# Side-chain swaps in a nanobody against a Clostridium perfringens transcriptional regulator

A lysine on one strand of the target stands out at this site: the starting nanobody meets it with a salt bridge, a hydrogen bond and nonpolar packing all at once. The target is a transcriptional regulator from Clostridium perfringens, possibly a single domain of it, and the binder is a 119-residue nanobody. All structures and binding effects here are computed predictions, and experiments might show something different.

Target sequence: EMLEKDGLIILGKSEQRGRKRSIHIIDLNKKIKKNVSEETIKNLIKFSKKQVNTNNDVFPKKVTNDYIVAVDNIFPDDIIIVEKVNSLEKDSIGLLLFENRTFIKKIFSDYEKVYDTDPIVLGKIIGVYRDFF

Starting nanobody: EVQLVESGGGLVQPGGSLTLSCAASGFLVSEWFSAWYRQAPGKKRELVAGIVWLGALHYMDSVKGRFTISRDNAKNSVYLQMNSLRAEDTAVYYCATILLLLDGDIFVWGQGTLVTVSS

Predicted complex (target, then binder):
């Protein structure tokens, strides 16, 4: 298990045949497509909410290939754990909407305008899960 | 089954007002991001206004202070109040919702309603 204190990245445990959960291994160069059990997802949500101490609703989301990912450690097919928020703090990682395109970006300061409107905050990413099994 | 239906477009003089309505079926607007987009002839579709989960509002700069987006959860509907209309606001207006499902994003679009601002 690895938890990045400032990065909102939680390398979750996965259920293995309903017996016990194990820490999964990070392989950032390998793309693996796997079914994640409902119980594993429920546990990820519960742990993520407790870890960030939030009462806000949280939902899981698989990163799709059409997302624009501007962070180094989130990839297509990862399960991101997204907290429902109206705004993002500096240094958090957001799930954002511009021009019908969804992107993942770390917030260093006020977000940049690319168009006549600010990016829409779809949520705050509080965890990332990747299962290599 | 999932559907958005817009209404309220029409012809209006500069400085006038219109209210656009968007009725949703097959999902609850309170649980998802909802927005109004517009597309003028020869231009790409652009985000006009949005309302997110906890009620935060977003507007493009050129409509701030003139347009108001709102949501009526009991009627499962989204509205756009447009005041002080200008010729530049002429476009087809689309209601949209983004369903962020575990296995995919679904953009639900309405059919569009034409707003023409002309003297």
């Amino acid at each position: 298990e690895m938890l990045e204190k400032d990065g909102l990245i939680i390398l979750g445990k996965s259920e293995q045949r309903g017996r016990k959960r194990s820490i999964h291994i990070i392989d950032l160069n390998k793309k693996i497509k796997k079914n994640v059990s409902e119980e594993t997802i429920k546990n990820l949500i519960k742990f993520s909410k407790k870890q960030v101490n939030t009462n806000n609703d949280v939902f899981p989301k698989k990163v799709t290939n059409d997302y624009i990912v501007a962070v180094d450690n989130i990839f297509p097919d990862d399960i991101i754990i997204v907290e429902k928020v109206n705004s993002l703090e500096k240094d958090s990682i957001g799930l954002l909407l511009f021009e019908n395109r969804t992107f993942i970006k770390k917030i260093f300061s006020d977000y940049e305008k690319v168009y006549d409107t600010d990016p829409i905050v779809l949520g705050k990413i509080i965890g990332v899960y990747r299962d290599f099994f | 089954e999932v559907q958005l239906v817009e209404s309220g477009g029409g012809l209006v003089q500069p400085g006038g007002s219109l209210t656009l309505s968007c009725a949703a079926s097959g999902f609850l607007v309170s649980e998802w991001f909802s927005a109004w987009y517009r597309q003028a002839p020869g231009k790409k579709r652009e985000l006009v206004a949005g309302i997110v989960w906890l009620g935060a509002l977003h507007y493009m700069d050129s409509v701030k202070g003139r347009f108001t987006i709102s949501r009526d959860n009991a009627k499962n509907s989204v509205y756009l109040q447009m005041n002080s209309l200008r010729a530049e606001d002429t476009a087809v207006y689309y209601c949209a919702t983004i369903l962020l499902l575990l296995d995919g994003d679904i953009f639900v679009w309405g059919q569009g309603t034409l707003v023409t601002v002309s003297s």

Residues are numbered sequentially along each chain, not by an antibody scheme. The lysine is target K61, which faces the binder's CDR3 loop. The target's strands also present a hydrophobic surface made of F59, L97, I120 and L122, while its loops contribute Y67, N86 and N100. Each candidate makes one swap in the working design, meaning the best design so far, and is compared with it.

1. The first candidate carries L100D in CDR3, where the binder's leucine rests against target F59, K61 and L122. The result is a large predicted loss, and the starting design stays in place. No reliable pose emerges for the aspartate variant. A likely reason is that a carboxylate pays heavily to shed its water beside nonpolar side chains, even with a lysine nearby.

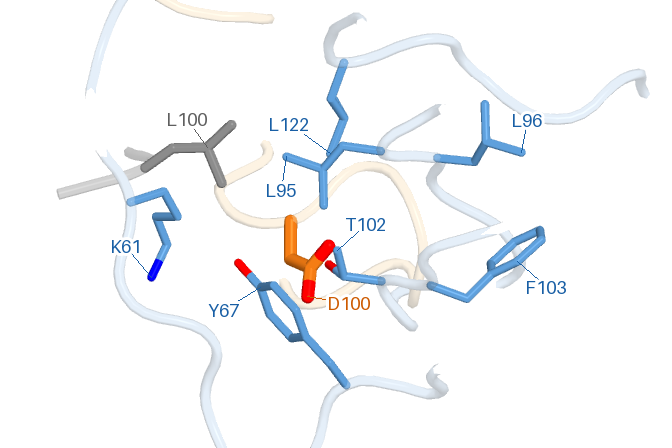
L100D laid onto the earlier design's pose near target K61, Y67, L95 and L122, with the old side chain gray, the new one orange and target residues blue. These views use one predicted model apiece and draw its polar contacts as dashes; a bond that most other predictions lack is treated as absent in the text.

2. Binder F33, in CDR1, lies against target L97, I120 and L122, and F33Y adds a hydroxyl to its ring. Predicted binding is about the same, so phenylalanine stays. The pose shifts, but tyrosine reaches the same target residues. This suggests that the shared aromatic ring does the work and the hydroxyl adds little.

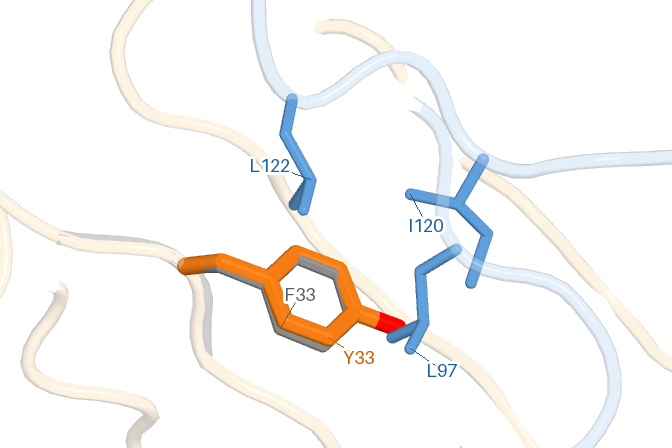
F33Y beside target L97, I120 and L122, with the old binder laid onto the new pose.

3. In CDR3, binder D105 forms a salt bridge with target K61, and it both hydrogen bonds to and leans on target Y67. The candidate with D105Q ranks worse and is set aside. Its pose is too uncertain to assign contacts. Glutamine can still make hydrogen bonds, but it is longer and neutral, so losing the charge pairing with the lysine is a plausible cause.

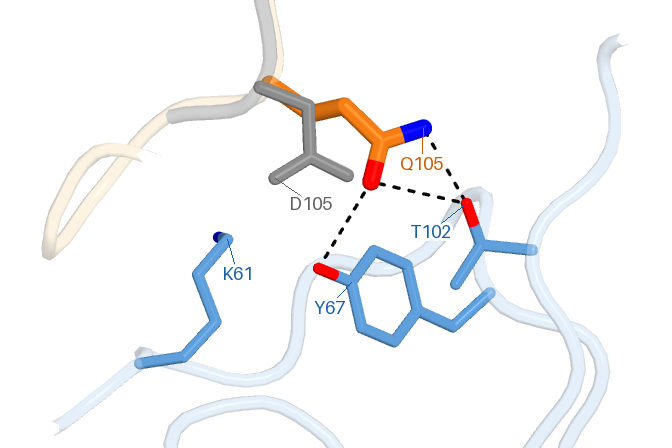
D105Q with target K61, Y67 and T102.

4. D105F puts an aromatic ring in place of the same binder aspartate, the partner of target K61 and Y67. Predicted binding is far weaker, and the swap is dropped. The variant cannot be placed with confidence. A ring could in principle stack on tyrosine, but it supplies neither the charge nor the hydrogen bond, and it may be too bulky here.

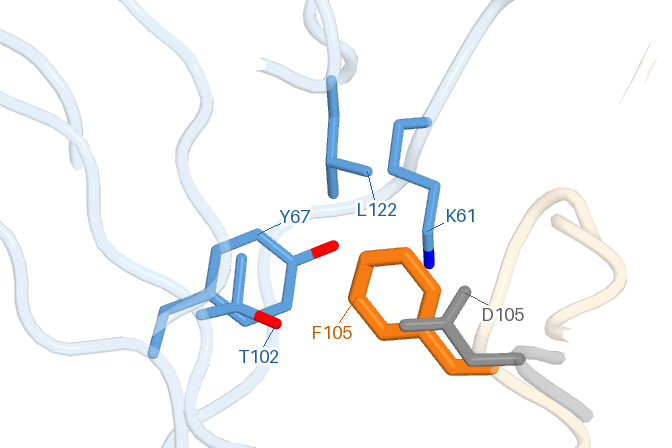
D105F with target K61, Y67, T102 and L122.

5. The swap W53Q falls in CDR2, where the binder's tryptophan touches target F59, K84 and L122 and hydrogen bonds to the backbone of L122. It brings a predicted loss, so the working design is unchanged. With no dependable pose, the reason is tentative: a flexible polar amide may be a poor match for this largely nonpolar spot.

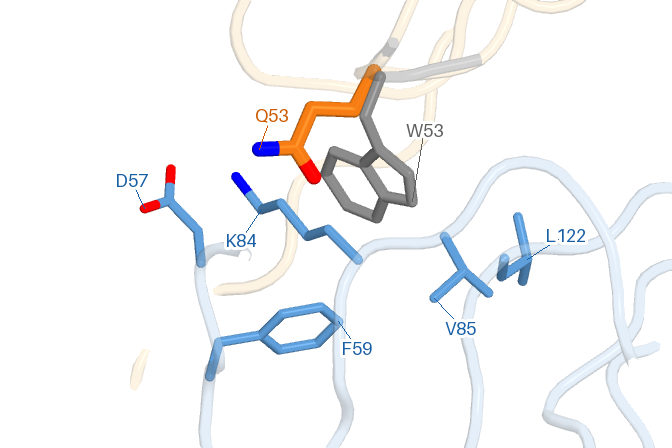
W53Q laid onto the earlier design's pose, with target F59, K84, V85 and L122.

6. Next door, binder L54 sits against target N86 and hydrogen bonds to it through the backbone. With L54N, the candidate ranks about level and is not carried forward. The asparagine still touches target N86 and hydrogen bonds to it and to the backbone of target V85, but binder A56 loses its hold on N86. The new bonds appear to offset the lost ones, which shows why a swap's neighbours need checking too.

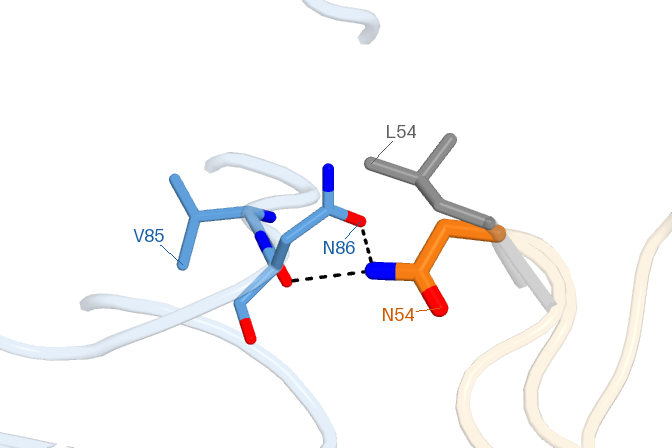
L54N beside target V85 and N86, with the old binder laid onto the new pose.

7. D105W replaces the binder aspartate that pairs with target K61 and Y67 by the largest side chain. This candidate ranks far worse, and aspartate stays. No trustworthy pose is found. Tryptophan can donate a hydrogen bond but cannot balance the lysine's charge, and its size probably adds to the cost.

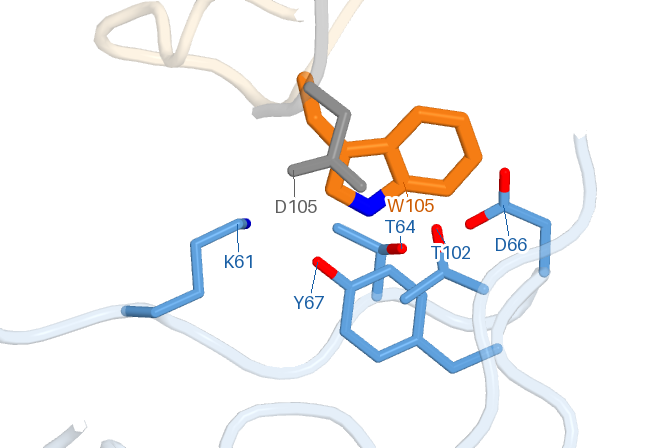
D105W laid onto the earlier design's pose, with target K61, T64, D66 and Y67.

8. With D105T, the binder position facing target K61 and Y67 receives a small polar side chain. The predicted loss is large, and the swap is not kept. The pose is again uncertain. Because threonine is compact, bulk alone cannot explain the results at this position. All four replacements remove the negative charge, which makes that the likeliest common cause.

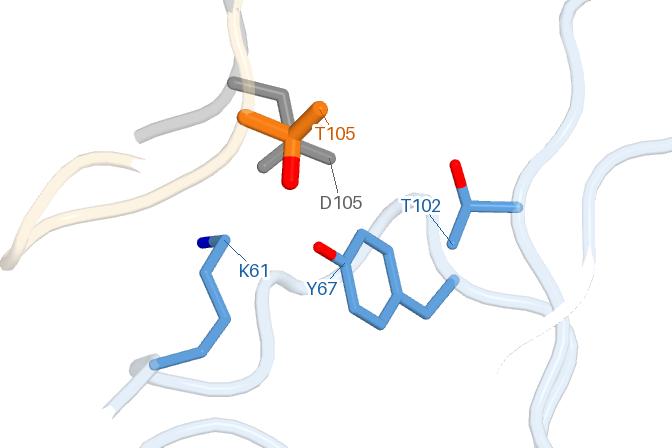
D105T laid onto the earlier design's pose, with target K61, Y67 and T102.

9. Binder A56, in CDR2, touches target N86 and makes a backbone hydrogen bond to it, and A56S gives it a hydroxyl. Predicted binding is essentially unchanged, so alanine remains. Serine still touches target N86, although the backbone bonds from binder positions 54 and 56 both disappear. Those bonds seem to count for little, perhaps because water can readily replace them on a loop.

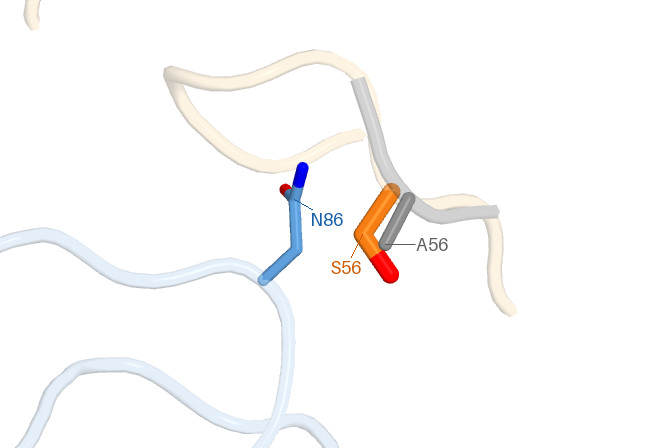
A56S beside target N86, with the old binder laid onto the new pose.

10. Near the end of CDR3, binder F107 rests on target N100, and F107L trades its ring for a smaller branched chain. There is no clear predicted gain or loss, and the working design stands. Leucine makes no lasting contact with the target, so the phenylalanine's contact with the polar asparagine was probably worth little.

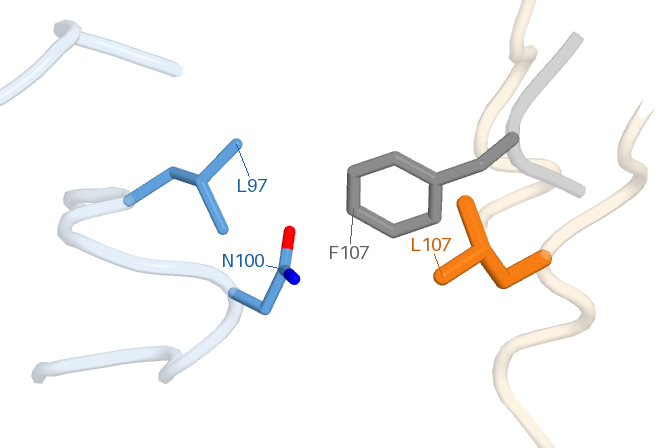
F107L with target L97 and N100.

11. F107W enlarges that same binder ring beside target N100. Predicted binding is far stronger, and this candidate becomes the working design. Tryptophan settles against target L97. Elsewhere, binder I98 loses touch with L97, and binder L54 and A56 lose their backbone bonds to target N86. The larger ring likely covers hydrophobic surface that neither phenylalanine nor leucine reaches, enough to outweigh those losses.

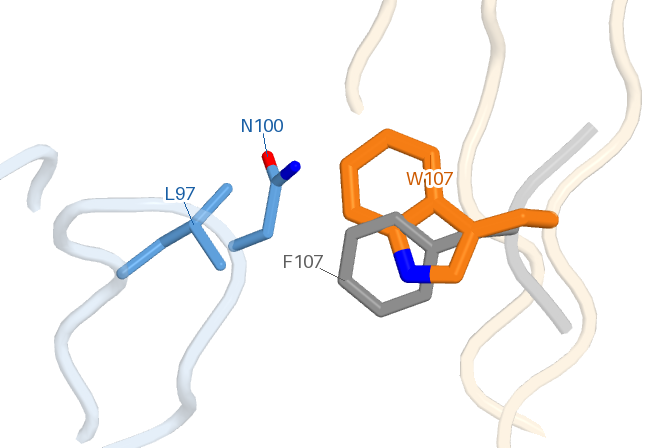
F107W with target L97 and N100.

12. Binder I98, in CDR3, now has no persistent contact with the target, and I98L moves the branch point of its side chain. The candidate ranks better, so the swap joins F107W in the working design. The pose shifts, and leucine only grazes target L97 and L122. Such light contact does not fully explain the predicted gain, though leucine's shape may let the loop sit more comfortably.

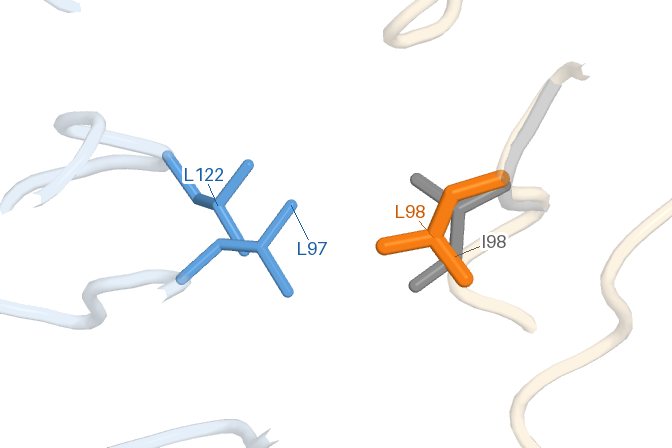
I98L beside target L97 and L122, with the old binder laid onto the new pose.

13. W32Q changes a CDR1 tryptophan of the binder that has no stable contact with the target. The ranking hardly moves, and the swap is left out. Glutamine makes no stable contact either. As the pose shifts, binder W107 picks up target N100, while binder E31 loses a backbone hydrogen bond to target K84. The side chain at position 32 appears to matter little in this design.

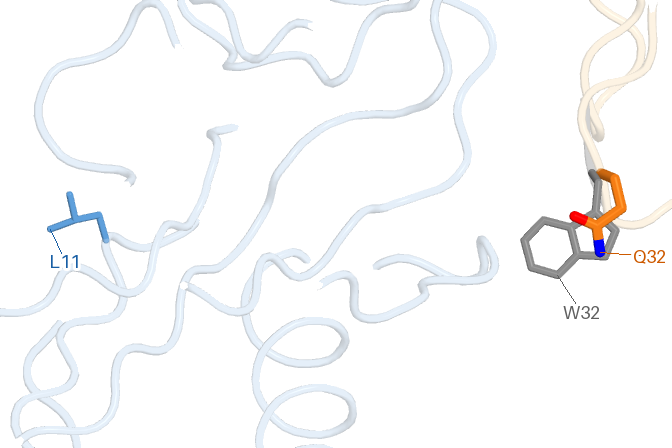
W32Q with target L11.

14. In the working design, binder L100 lies on target F59 and L122, and L100G removes its side chain altogether. Predicted binding holds about steady, and leucine is retained. In a shifted pose, glycine takes over the backbone hydrogen bond to target K61 from binder L101, which now leans on target F59. Binder Y37 gives up its hydrogen bond to target N100 and engages target E99. This rearrangement seems to compensate for the missing leucine. It also hints that L100D suffered mainly from the added charge, although that swap was made in an earlier design.

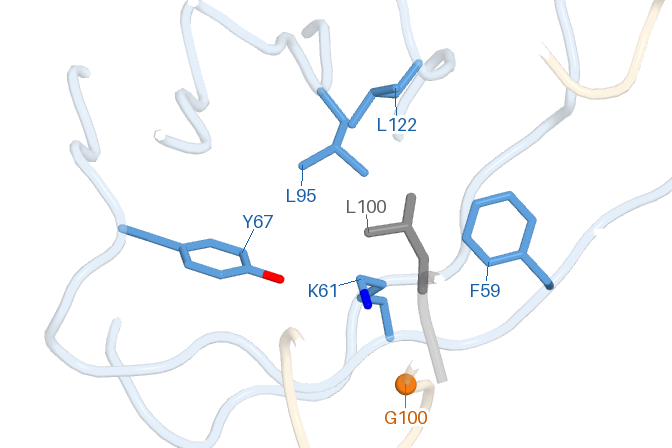
L100G with target F59, K61, Y67, L95 and L122.

15. W53A cuts the binder's CDR2 tryptophan, still in contact with target F59, K84 and L122, down to a methyl group. The outcome is a predicted gain, and the swap enters the working design. The pose shifts, and alanine touches only target K84. Binder L54 and A56 regain their backbone bonds to target N86, and binder L98 closes onto target L122. In exchange, binder L54 stops packing against target N86, and binder L102 leaves target I79. A small residue may let the surrounding loops seat better. Glutamine, longer and polar, may not have allowed this, though it was tried before the swaps at positions 98 and 107.

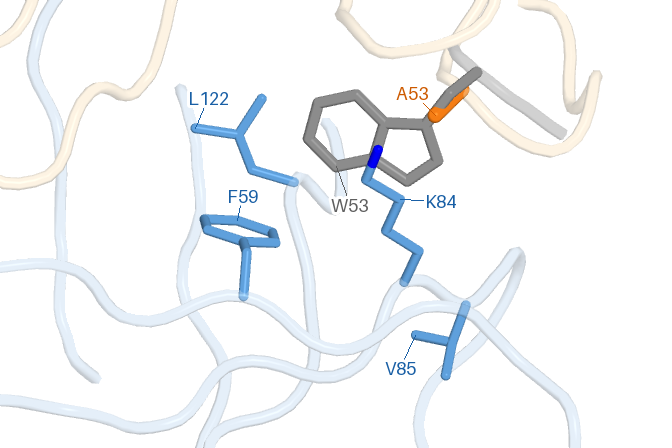
W53A with target F59, K84, V85 and L122.

16. Binder H58, in CDR2, lies against target I120, and H58N replaces its ring with an amide. The candidate ranks on a par with the working design, which keeps histidine. Asparagine touches the same isoleucine, suggesting that this contact does not need a ring.

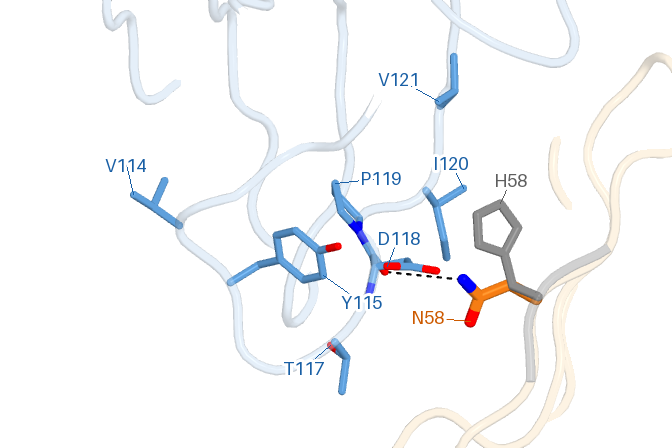
H58N with target Y115, T117, P119, I120 and V121.

17. A53P puts proline in place of the binder alanine that touches target K84. Predicted binding is neither clearly stronger nor weaker, so alanine stays. Proline keeps the contact with the lysine, and binder W32 now reaches target F59. The result fits the idea that a compact nonpolar residue suits this position.

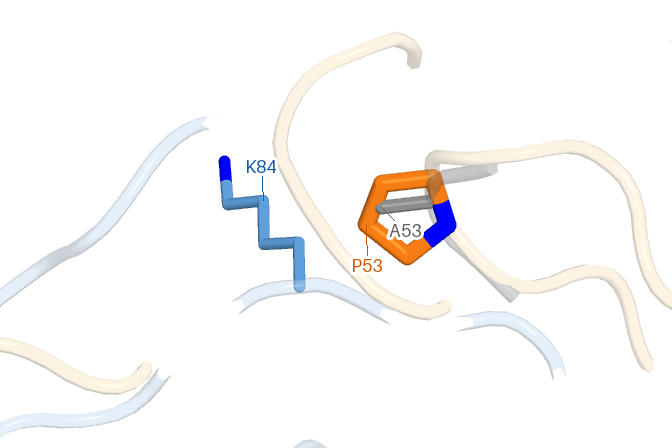
A53P with target K84.

18. H58T places a short, branched side chain where the binder's histidine meets target I120. The ranking is much the same, and the swap is not adopted. Threonine maintains the contact, and binder L102 returns to target I79. With histidine, asparagine and threonine faring alike, the position appears tolerant of different shapes.

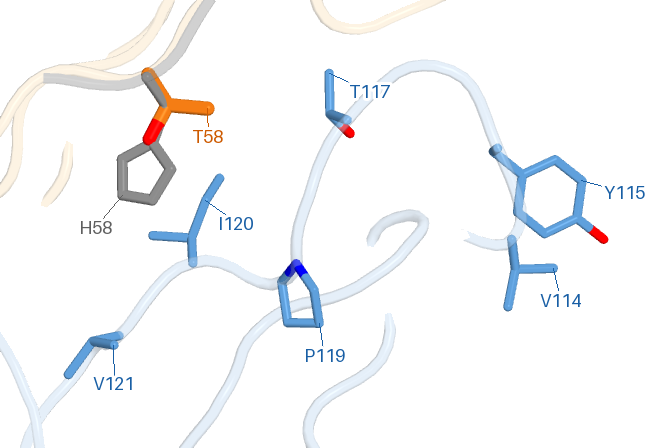
H58T with target V114, Y115, P119, I120 and V121.

The best design overall is candidate 15, which combines F107W, I98L and W53A. It ranks far better than the starting nanobody, and its interface is predicted with confidence.

Final nanobody: EVQLVESGGGLVQPGGSLTLSCAASGFLVSEWFSAWYRQAPGKKRELVAGIVALGALHYMDSVKGRFTISRDNAKNSVYLQMNSLRAEDTAVYYCATLLLLLDGDIWVWGQGTLVTVSS

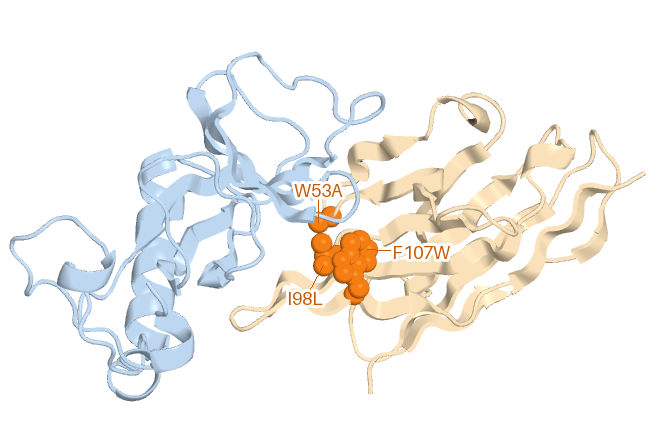
The whole final complex, with the target pale blue, the binder pale orange and the side chains changed by W53A, I98L and F107W as orange spheres.

For this target, the predictions favor a binder that pairs with the lysines on one strand and covers the hydrophobic surface nearby. Binder D105 is best kept as aspartate, facing target K61 and Y67, since every neutral replacement tried gives a predicted loss. In the final model, binder D103 also forms a salt bridge with target K62, and the backbone of binder L101 and L102 hydrogen bonds to target K61 and K62, though no swap tests these positions.

On the hydrophobic surface, the predictions favor tryptophan at binder position 107 against target L97, and leucine at position 98 against target L122. Either phenylalanine or tyrosine serves at position 33, over target L97, I120 and L122. With the CDR3 swaps in place, position 53 does best with a compact residue, alanine or proline, beside target K84. Binder positions 32, 54, 56 and 58 accept the swaps tried without a clear gain, and position 100 accepts glycine as well as leucine. The changes to avoid are removing the negative charge at binder position 105, adding one at position 100 and, on the evidence of one early candidate, putting a long polar side chain at position 53.